# Replacements in a nanobody against co-chaperone YbbN

Target, co-chaperone YbbN: MQAYKNVLSDDPGNTEARLGLAQAELLQRVQDADPQRVRVEAAEKPGDAQAQIAAADLDLVGGHVDDAFGRLIQTVQRTAGDDRDAVRLRLLELFEVVGADDPRVTAARRALARALF

Starting nanobody, numbered sequentially along the chain: EVQLLESGGGEVQPGGSLRLSCAASGFNFRGYAMSWYRQAPGKQREWVSIINIRGGTKYAESVKGRFTISRDNAKNTLYLQMSSLRAEDTAVYYCARVIFDTIDNVDEDDIDYWGQGTLVTVKP

The predicted pose of the binder on its target:
């Protein structure tokens, strides 16, 4: 993780370092989480931005990419202000982890734009 | 609500310099990629430059090496330093908020808010 941060300090546009950092940060968040508690909170609090963000991280690491994207897009629709912005930013980070050329990212970007406009 | 207010335009001789500013308010400025566009009389609006959330930049080929985009997140302000100005740089310059954090393949459809524009005139 620190090696990627060092590269980005000198070269903020470095694509490899940005991808590596995003992947490492995602894995760290999931390692620090209690998956059972995260999933229960997300189910009980569909409008809670942070609960949905944590659940989307789990979905993504588990390989359920479309579930992660769909969850966060629905959360954008249910939130406003700072909460909506936080969900948008996490979704953009997850797009980077999966890769801009992935058809699921392409589709989710269109859906995100529709939810924001 | 969301406001983007450009300033710094004016008349300048060929080879001159101008610095454009875009004051942003009503949103979390540091959480958005920001872009400059321009529209010359009778022409379609064209992309000039973008700066992402983390400071990565990209430029249209026509301005590369002459224009520098920058941001000051503490002041919620986007800048465009223009130098070696040419007659073809005459245009209304627009500040634009980008909904995605990418500097590749900037798409005008990804702009959700535009400023009112500031006119730059480079004398013949």
């Amino acid at each position: 993780m620190q090696a990627y941060k060092n590269v980005l300090s000198d070269d903020p546009g470095n694509t490899e370092a940005r991808l590596g950092l995003a992947q490492a940060e995602l894995l760290q968040r999931v390692q620090d989480a209690d998956p059972q508690r995260v999933r229960v909170e997300a189910a009980e609090k569909p409008g809670d931005a942070q609960a949905q963000i944590a659940a989307a991280d789990l979905d993504l690491v588990g390989g359920h990419v479309d579930d992660a994207f769909g969850r966060l897009i629905q959360t954008v629709q249910r939130t406003a202000g700072d909460d909506r912005d936080a969900v948008r930013l996490r979704l953009l980070e997850l797009f980077e982890v999966v890769g801009a050329d992935d058809p699921r990212v392409t589709a989710a970007r269109r859906a995100l734009a529709r939810a924001l406009f | 609500e969301v406001q983007l207010l450009e300033s710094g335009g004016g008349e300048v001789q060929p080879g001159g310099s101008l610095r454009l500013s875009c004051a942003a308010s009503g949103f979390n400025f540091r959480g958005y990629a920001m872009s400059w566009y321009r529209q010359a009389p009778g022409k379609q609006r064209e992309w000039v430059s973008i700066i992402n959330i983390r400071g990565g930049t990209k430029y249209a080929e026509s301005v590369k090496g002459r224009f520098t985009i920058s941001r000051d997140n503490a002041k919620n302000t986007l800048y465009l330093q223009m130098s070696s100005l040419r007659a073809e740089d005459t245009a209304v310059y627009y500040c634009a908020r980008v909904i995605f954090d990418t500097i590749d393949n900037v798409d005008e459809d990804d702009i959700d808010y535009w400023g009112q524009g500031t006119l730059v005139t480079v004398k013949p």

All structures and binding effects described here are computed predictions, not experimental measurements.

## Round 1: I53R

Is I53R worth making in the binder?

Prediction: Not for binding; little change is expected.

In CDR2, I53 only grazes the target's L89. Arginine packs against that leucine, plausibly through its hydrocarbon stem, but brings no clear benefit. The starting design remains the reference, the best design so far.

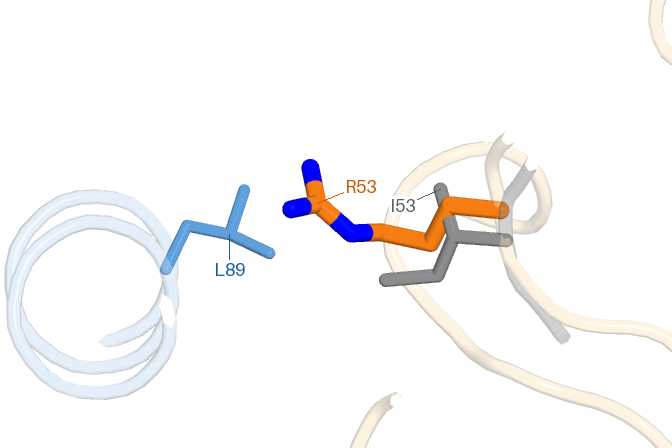
I53R beside target L89, with the old side chain gray, the new one orange and target residues blue. These views use one predicted model apiece and draw its polar contacts as dashes; a bond that most other predictions lack is treated as absent in the text.

## Round 2: Y32E

Does Y32E make the binder less effective?

Prediction: Yes, its modelled binding is far weaker.

Y32 in CDR1 hydrogen-bonds to the target's D85 and rests against its R88. With glutamate, no reliable binding pose emerges. Losing the ring and bringing a negative charge near D85 may both contribute.

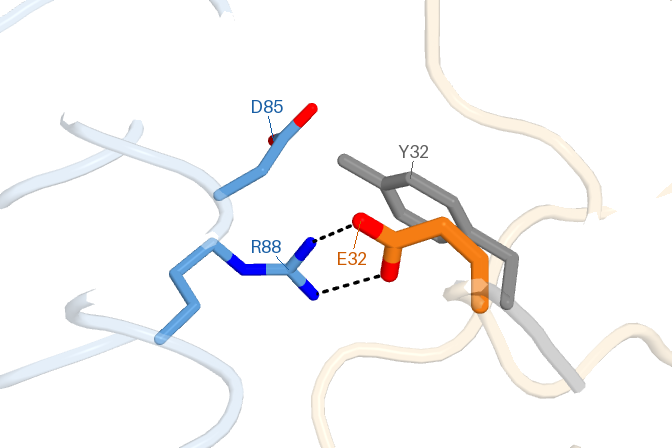
Y32E with target D85 and R88.

## Round 3: G31N

Is G31N bad news for binding?

Prediction: No, it's good news, with stronger binding expected.

G31 in CDR1 offers just a backbone hydrogen bond to the target's R88. Asparagine keeps it, adds a hydrogen bond to target D85, and packs against both D85 and L89. Its neutral amide seems well suited to an acidic neighbor. Elsewhere, binder D110 gains a salt bridge to target R109. G31N joins the reference.

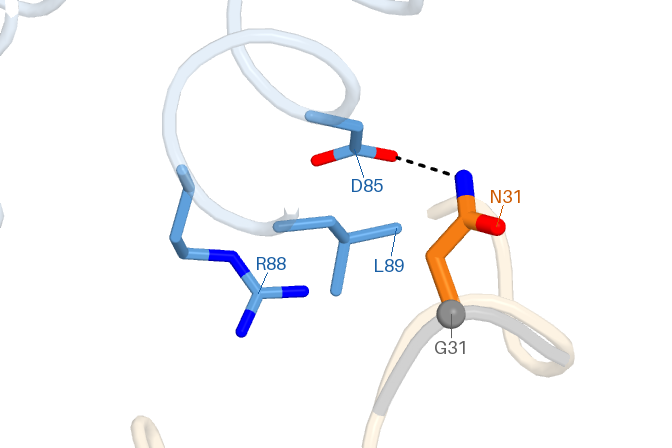
G31N with target D85, R88 and L89.

## Round 4: I103E

Is I103E likely to make the binder stickier?

Prediction: No, it is expected to be less sticky.

I103 in CDR3 brushes the target's G13, while glutamate makes no lasting contact. So small a change in contacts does not explain the loss, though more negative charge in an already acidic loop could alter its shape.

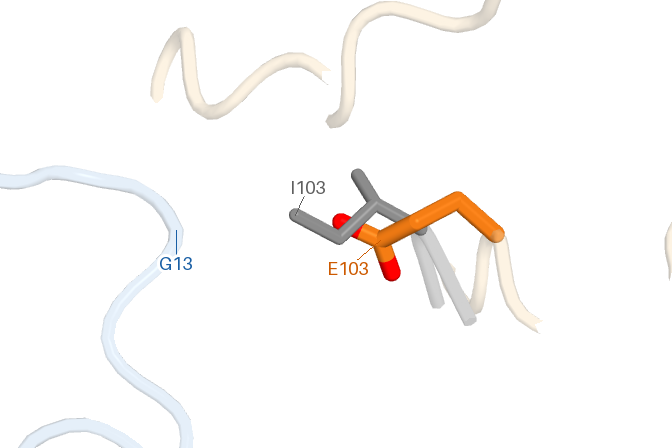
I103E with target G13.

## Round 5: F100T

Is F100T worth a try?

Prediction: Probably not; binding is predicted to fall.

F100 in CDR3 lies against the target's L92 and R109. Threonine reaches both, but presumably covers them less fully than a ring does. Binder D109 gains a salt bridge to target R110, and binder D110 packs against target R109. However, binder Y32 loses its hydrogen bond to target D85, and binder I99 loses its packing against target F117.

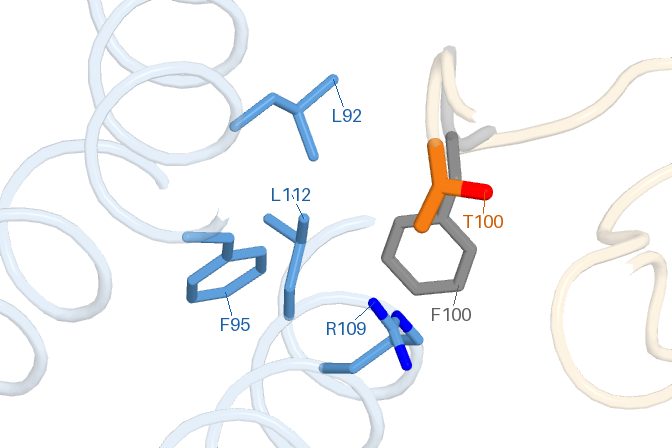
F100T with target L92, F95, R109 and L112.

## Round 6: F100N

Does F100N leave the binder less effective?

Prediction: Yes, weaker binding is expected.

Asparagine stays against the target's R109 and hydrogen-bonds to it, but gives up target L92. Binder N31 also stops packing against target D85, and binder D110 loses its salt bridge. A polar bond appears to be a poor trade for hydrophobic coverage here.

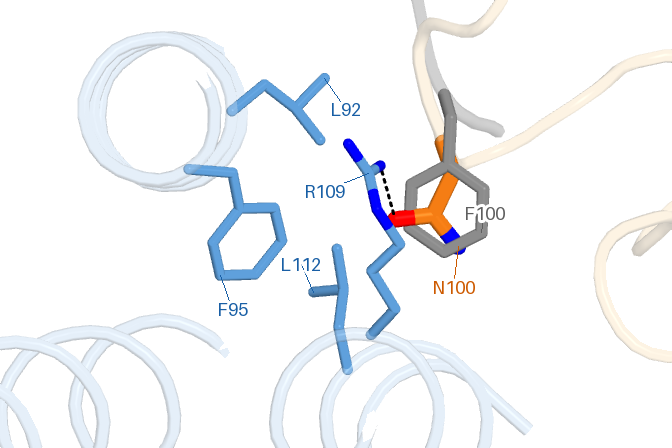
F100N with target L92, F95, R109 and L112.

## Round 7: G56A

Would G56A be bad news for the binder?

Prediction: No, good news: computed binding improves.

G56 in CDR2 skims P12 and G13 in a target loop. Alanine's methyl group settles against P12, a small nonpolar contact that may explain the gain, even though binder D110 loses its salt bridge to target R109. The reference now carries G31N/G56A.

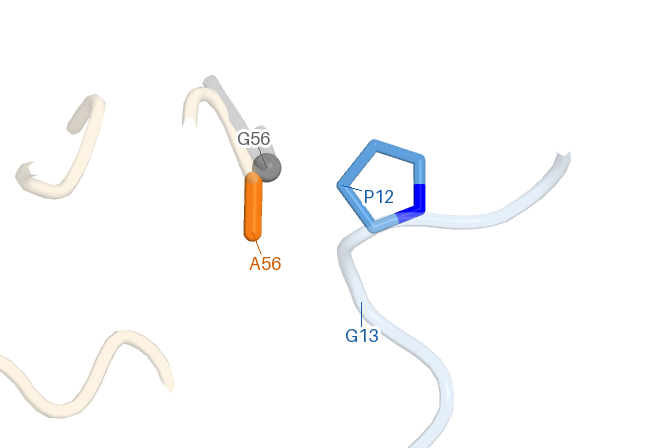
G56A with target P12 and G13.

## Round 8: G55F

Should G55F make the binder stickier toward YbbN?

Prediction: Yes, it is modelled as stickier.

At this CDR2 position, glycine and phenylalanine both make only glancing contact with the target's P12, so the contacts leave the gain unexplained. Replacing a flexible glycine might steady the loop. G55F is carried into the reference.

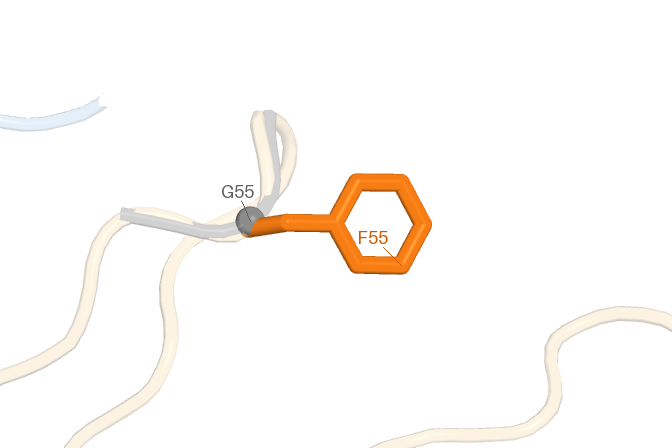
G55F, with no target residue close enough to draw.

## Round 9: F55M

What about F55M: is it worth it?

Prediction: Not for binding, which is expected to stay about the same.

Methionine, like phenylalanine, hardly reaches the target's P12. The tie suggests that this position does not need an aromatic ring. The reference keeps F55.

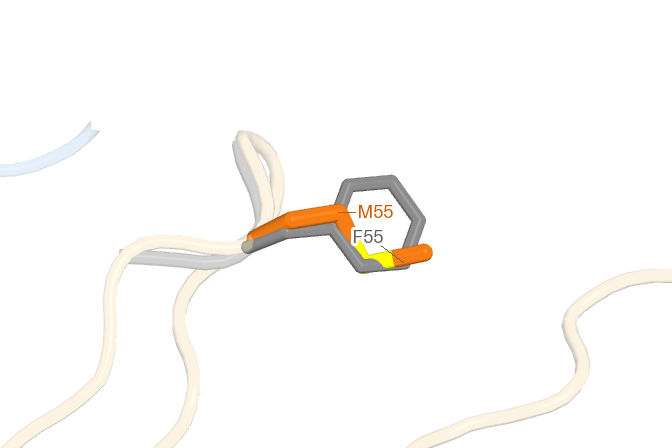
F55M, with no target residue near enough to show.

## Round 10: D109S

Does D109S render the binder less effective?

Prediction: No, it is predicted to be about equally effective.

The binder's D109 in CDR3 just grazes the target's F117, as does serine. Its charge seems to matter little, and the reference is unchanged.

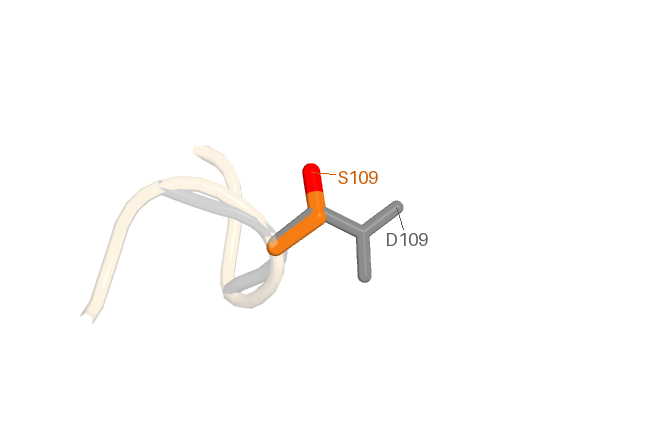
D109S, with no target residue within drawing range.

## Round 11: F100G

Is F100G bad news for binding?

Prediction: Yes, very bad news, with a large drop expected.

In the reference, F100 nestles against the target's L92, R109 and L112. Glycine removes the whole side chain, and no dependable pose is found. Together with threonine and asparagine, this suggests that the helical patch favors a large hydrophobic group.

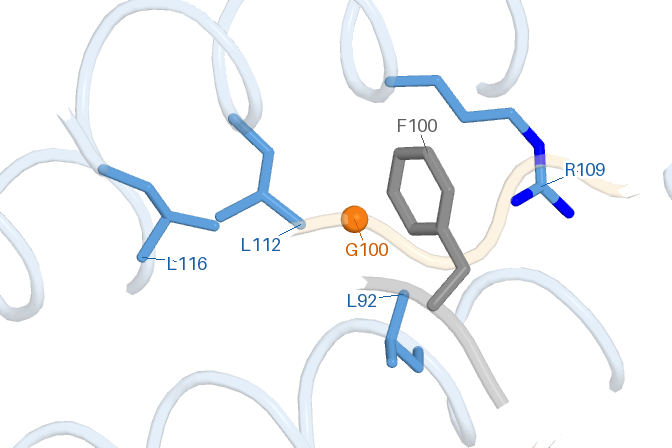
F100G with target L92, R109, L112 and L116.

## Round 12: R54F

Is the binder likely to be stickier with R54F?

Prediction: No, it is computed to be far less sticky.

R54 in CDR2 packs against the target's R18 despite their shared positive charge. Phenylalanine keeps the packing and removes the apparent repulsion, so the contacts do not account for the loss. Two arginines can stack their flat ends, which may be happening here.

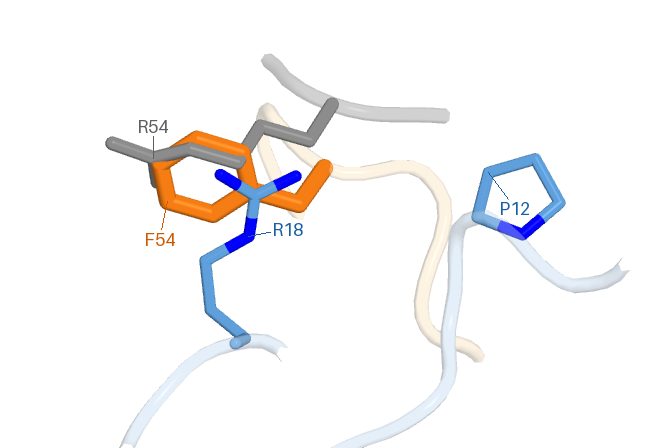
R54F with target P12 and R18.

## Round 13: R54G

Is R54G a worthwhile replacement?

Prediction: Probably not; a fall in binding is predicted.

Glycine gives up the contact with the target's R18 and merely skims its P12, while binder I53 loses its packing against target L89. Both replacements at position 54 remove the like-charge pairing and fare worse, suggesting that arginine contributes more than its charge costs.

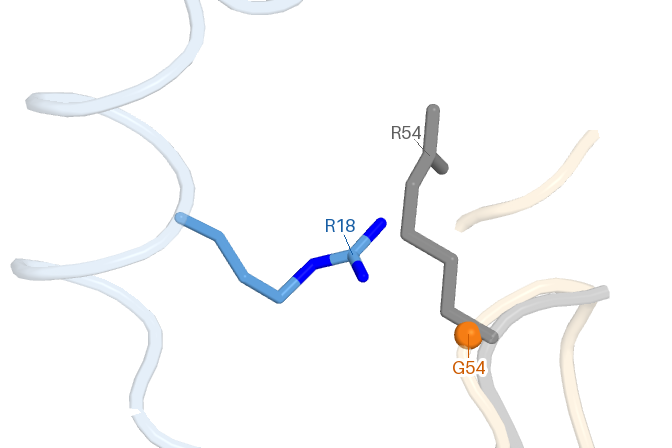
R54G with target R18.

## Round 14: I99F

Does I99F make the binder less effective against YbbN?

Prediction: Yes, much less effective in the model.

I99 in CDR3 makes a backbone hydrogen bond to the target's R88 and fits against its A113, L116 and F117. Phenylalanine keeps most of this but trades A113 for target L112, with which binder F100 loses contact. The larger ring may be crowding its neighbor.

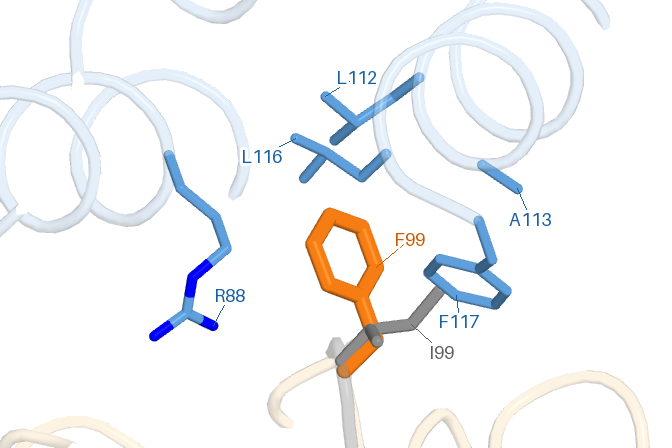
I99F with target R88, L112, A113, L116 and F117.

## Round 15: Y32P

Would Y32P be bad news for binding?

Prediction: Yes, modelled binding falls sharply.

Proline can supply neither tyrosine's hydrogen bond to target D85 nor its broad face against target R88, and it may distort CDR1. As with glutamate, the complex has no convincing pose, which points to a need for what tyrosine provides.

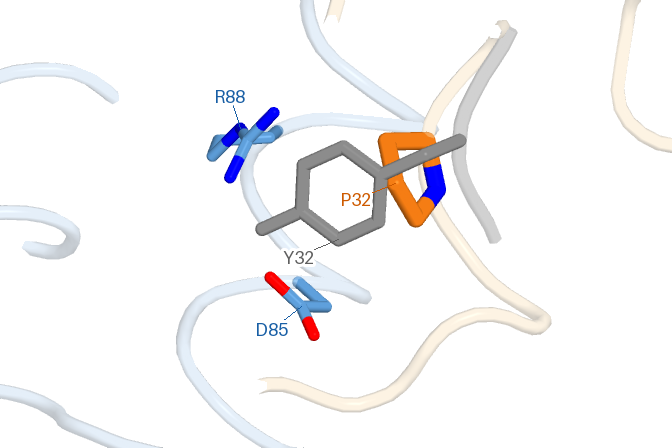
Y32P with target D85 and R88.

## Round 16: V98N

Is V98N likely to make the binder stickier?

Prediction: No, binding is expected to be essentially unchanged.

Neither valine nor asparagine holds a steady contact with the target at this CDR3 position, which may be why the replacement is tolerated right beside I99. The reference keeps V98.

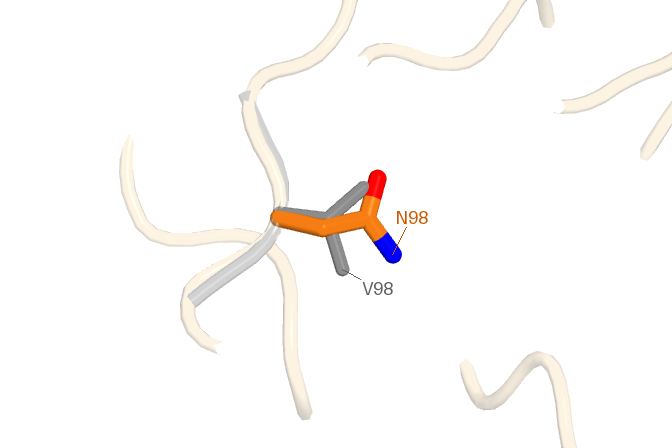
V98N, with no target residue close enough to draw.

## Round 17: I111L

Is I111L worth making?

Prediction: Probably not; binding is predicted to weaken.

Isoleucine and leucine both only brush the target's F117, so the contacts offer no explanation. Moving the side chain's branch point might change how CDR3 sits.

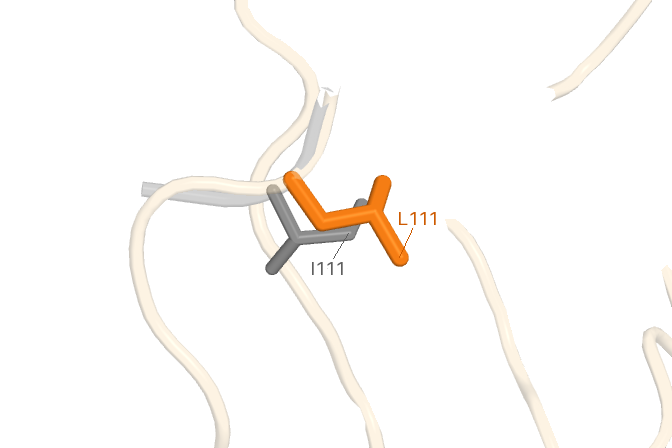
I111L, with no target residue near enough to show.

## The resulting design: G31N/G55F/G56A

The best design of the series carries G31N/G55F/G56A. It is predicted to bind far better than the starting nanobody, and its interface is modelled with confidence.

Its sequence: EVQLLESGGGEVQPGGSLRLSCAASGFNFRNYAMSWYRQAPGKQREWVSIINIRFATKYAESVKGRFTISRDNAKNTLYLQMSSLRAEDTAVYYCARVIFDTIDNVDEDDIDYWGQGTLVTVKP

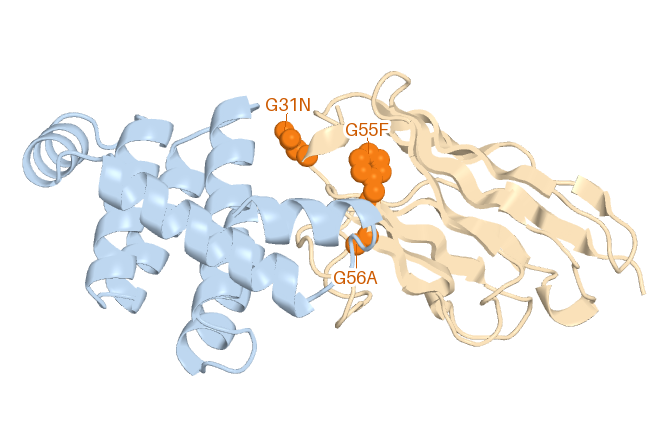
The whole final complex, with the target pale blue, the binder pale orange and the side chains changed by G31N/G55F/G56A as orange spheres.

## What YbbN wants from a binder

The predictions favor closely fitted hydrophobic side chains in CDR3: isoleucine at 99 against the target's A113, L116 and F117, and phenylalanine at 100 against its L92, R109 and L112. In CDR1, they favor asparagine at 31 and tyrosine at 32, neutral residues that combine packing with hydrogen bonds to target D85. In CDR2, they favor arginine at 54 beside target R18, alanine at 56 against target P12, and phenylalanine or methionine over glycine at 55.

In the final model, binder N28 also hydrogen-bonds to target D82, binder D110 forms a salt bridge with target R109, and binder D112 rests against target F117, though no round tests these positions.

The predictions argue against small or polar residues at 100, phenylalanine at 99, and glutamate or proline at 32. They also caution against removing R54 merely because it faces another arginine. Light contact is no guarantee that a position is free to change: D109S is tolerated, but I103E and I111L both lower predicted binding.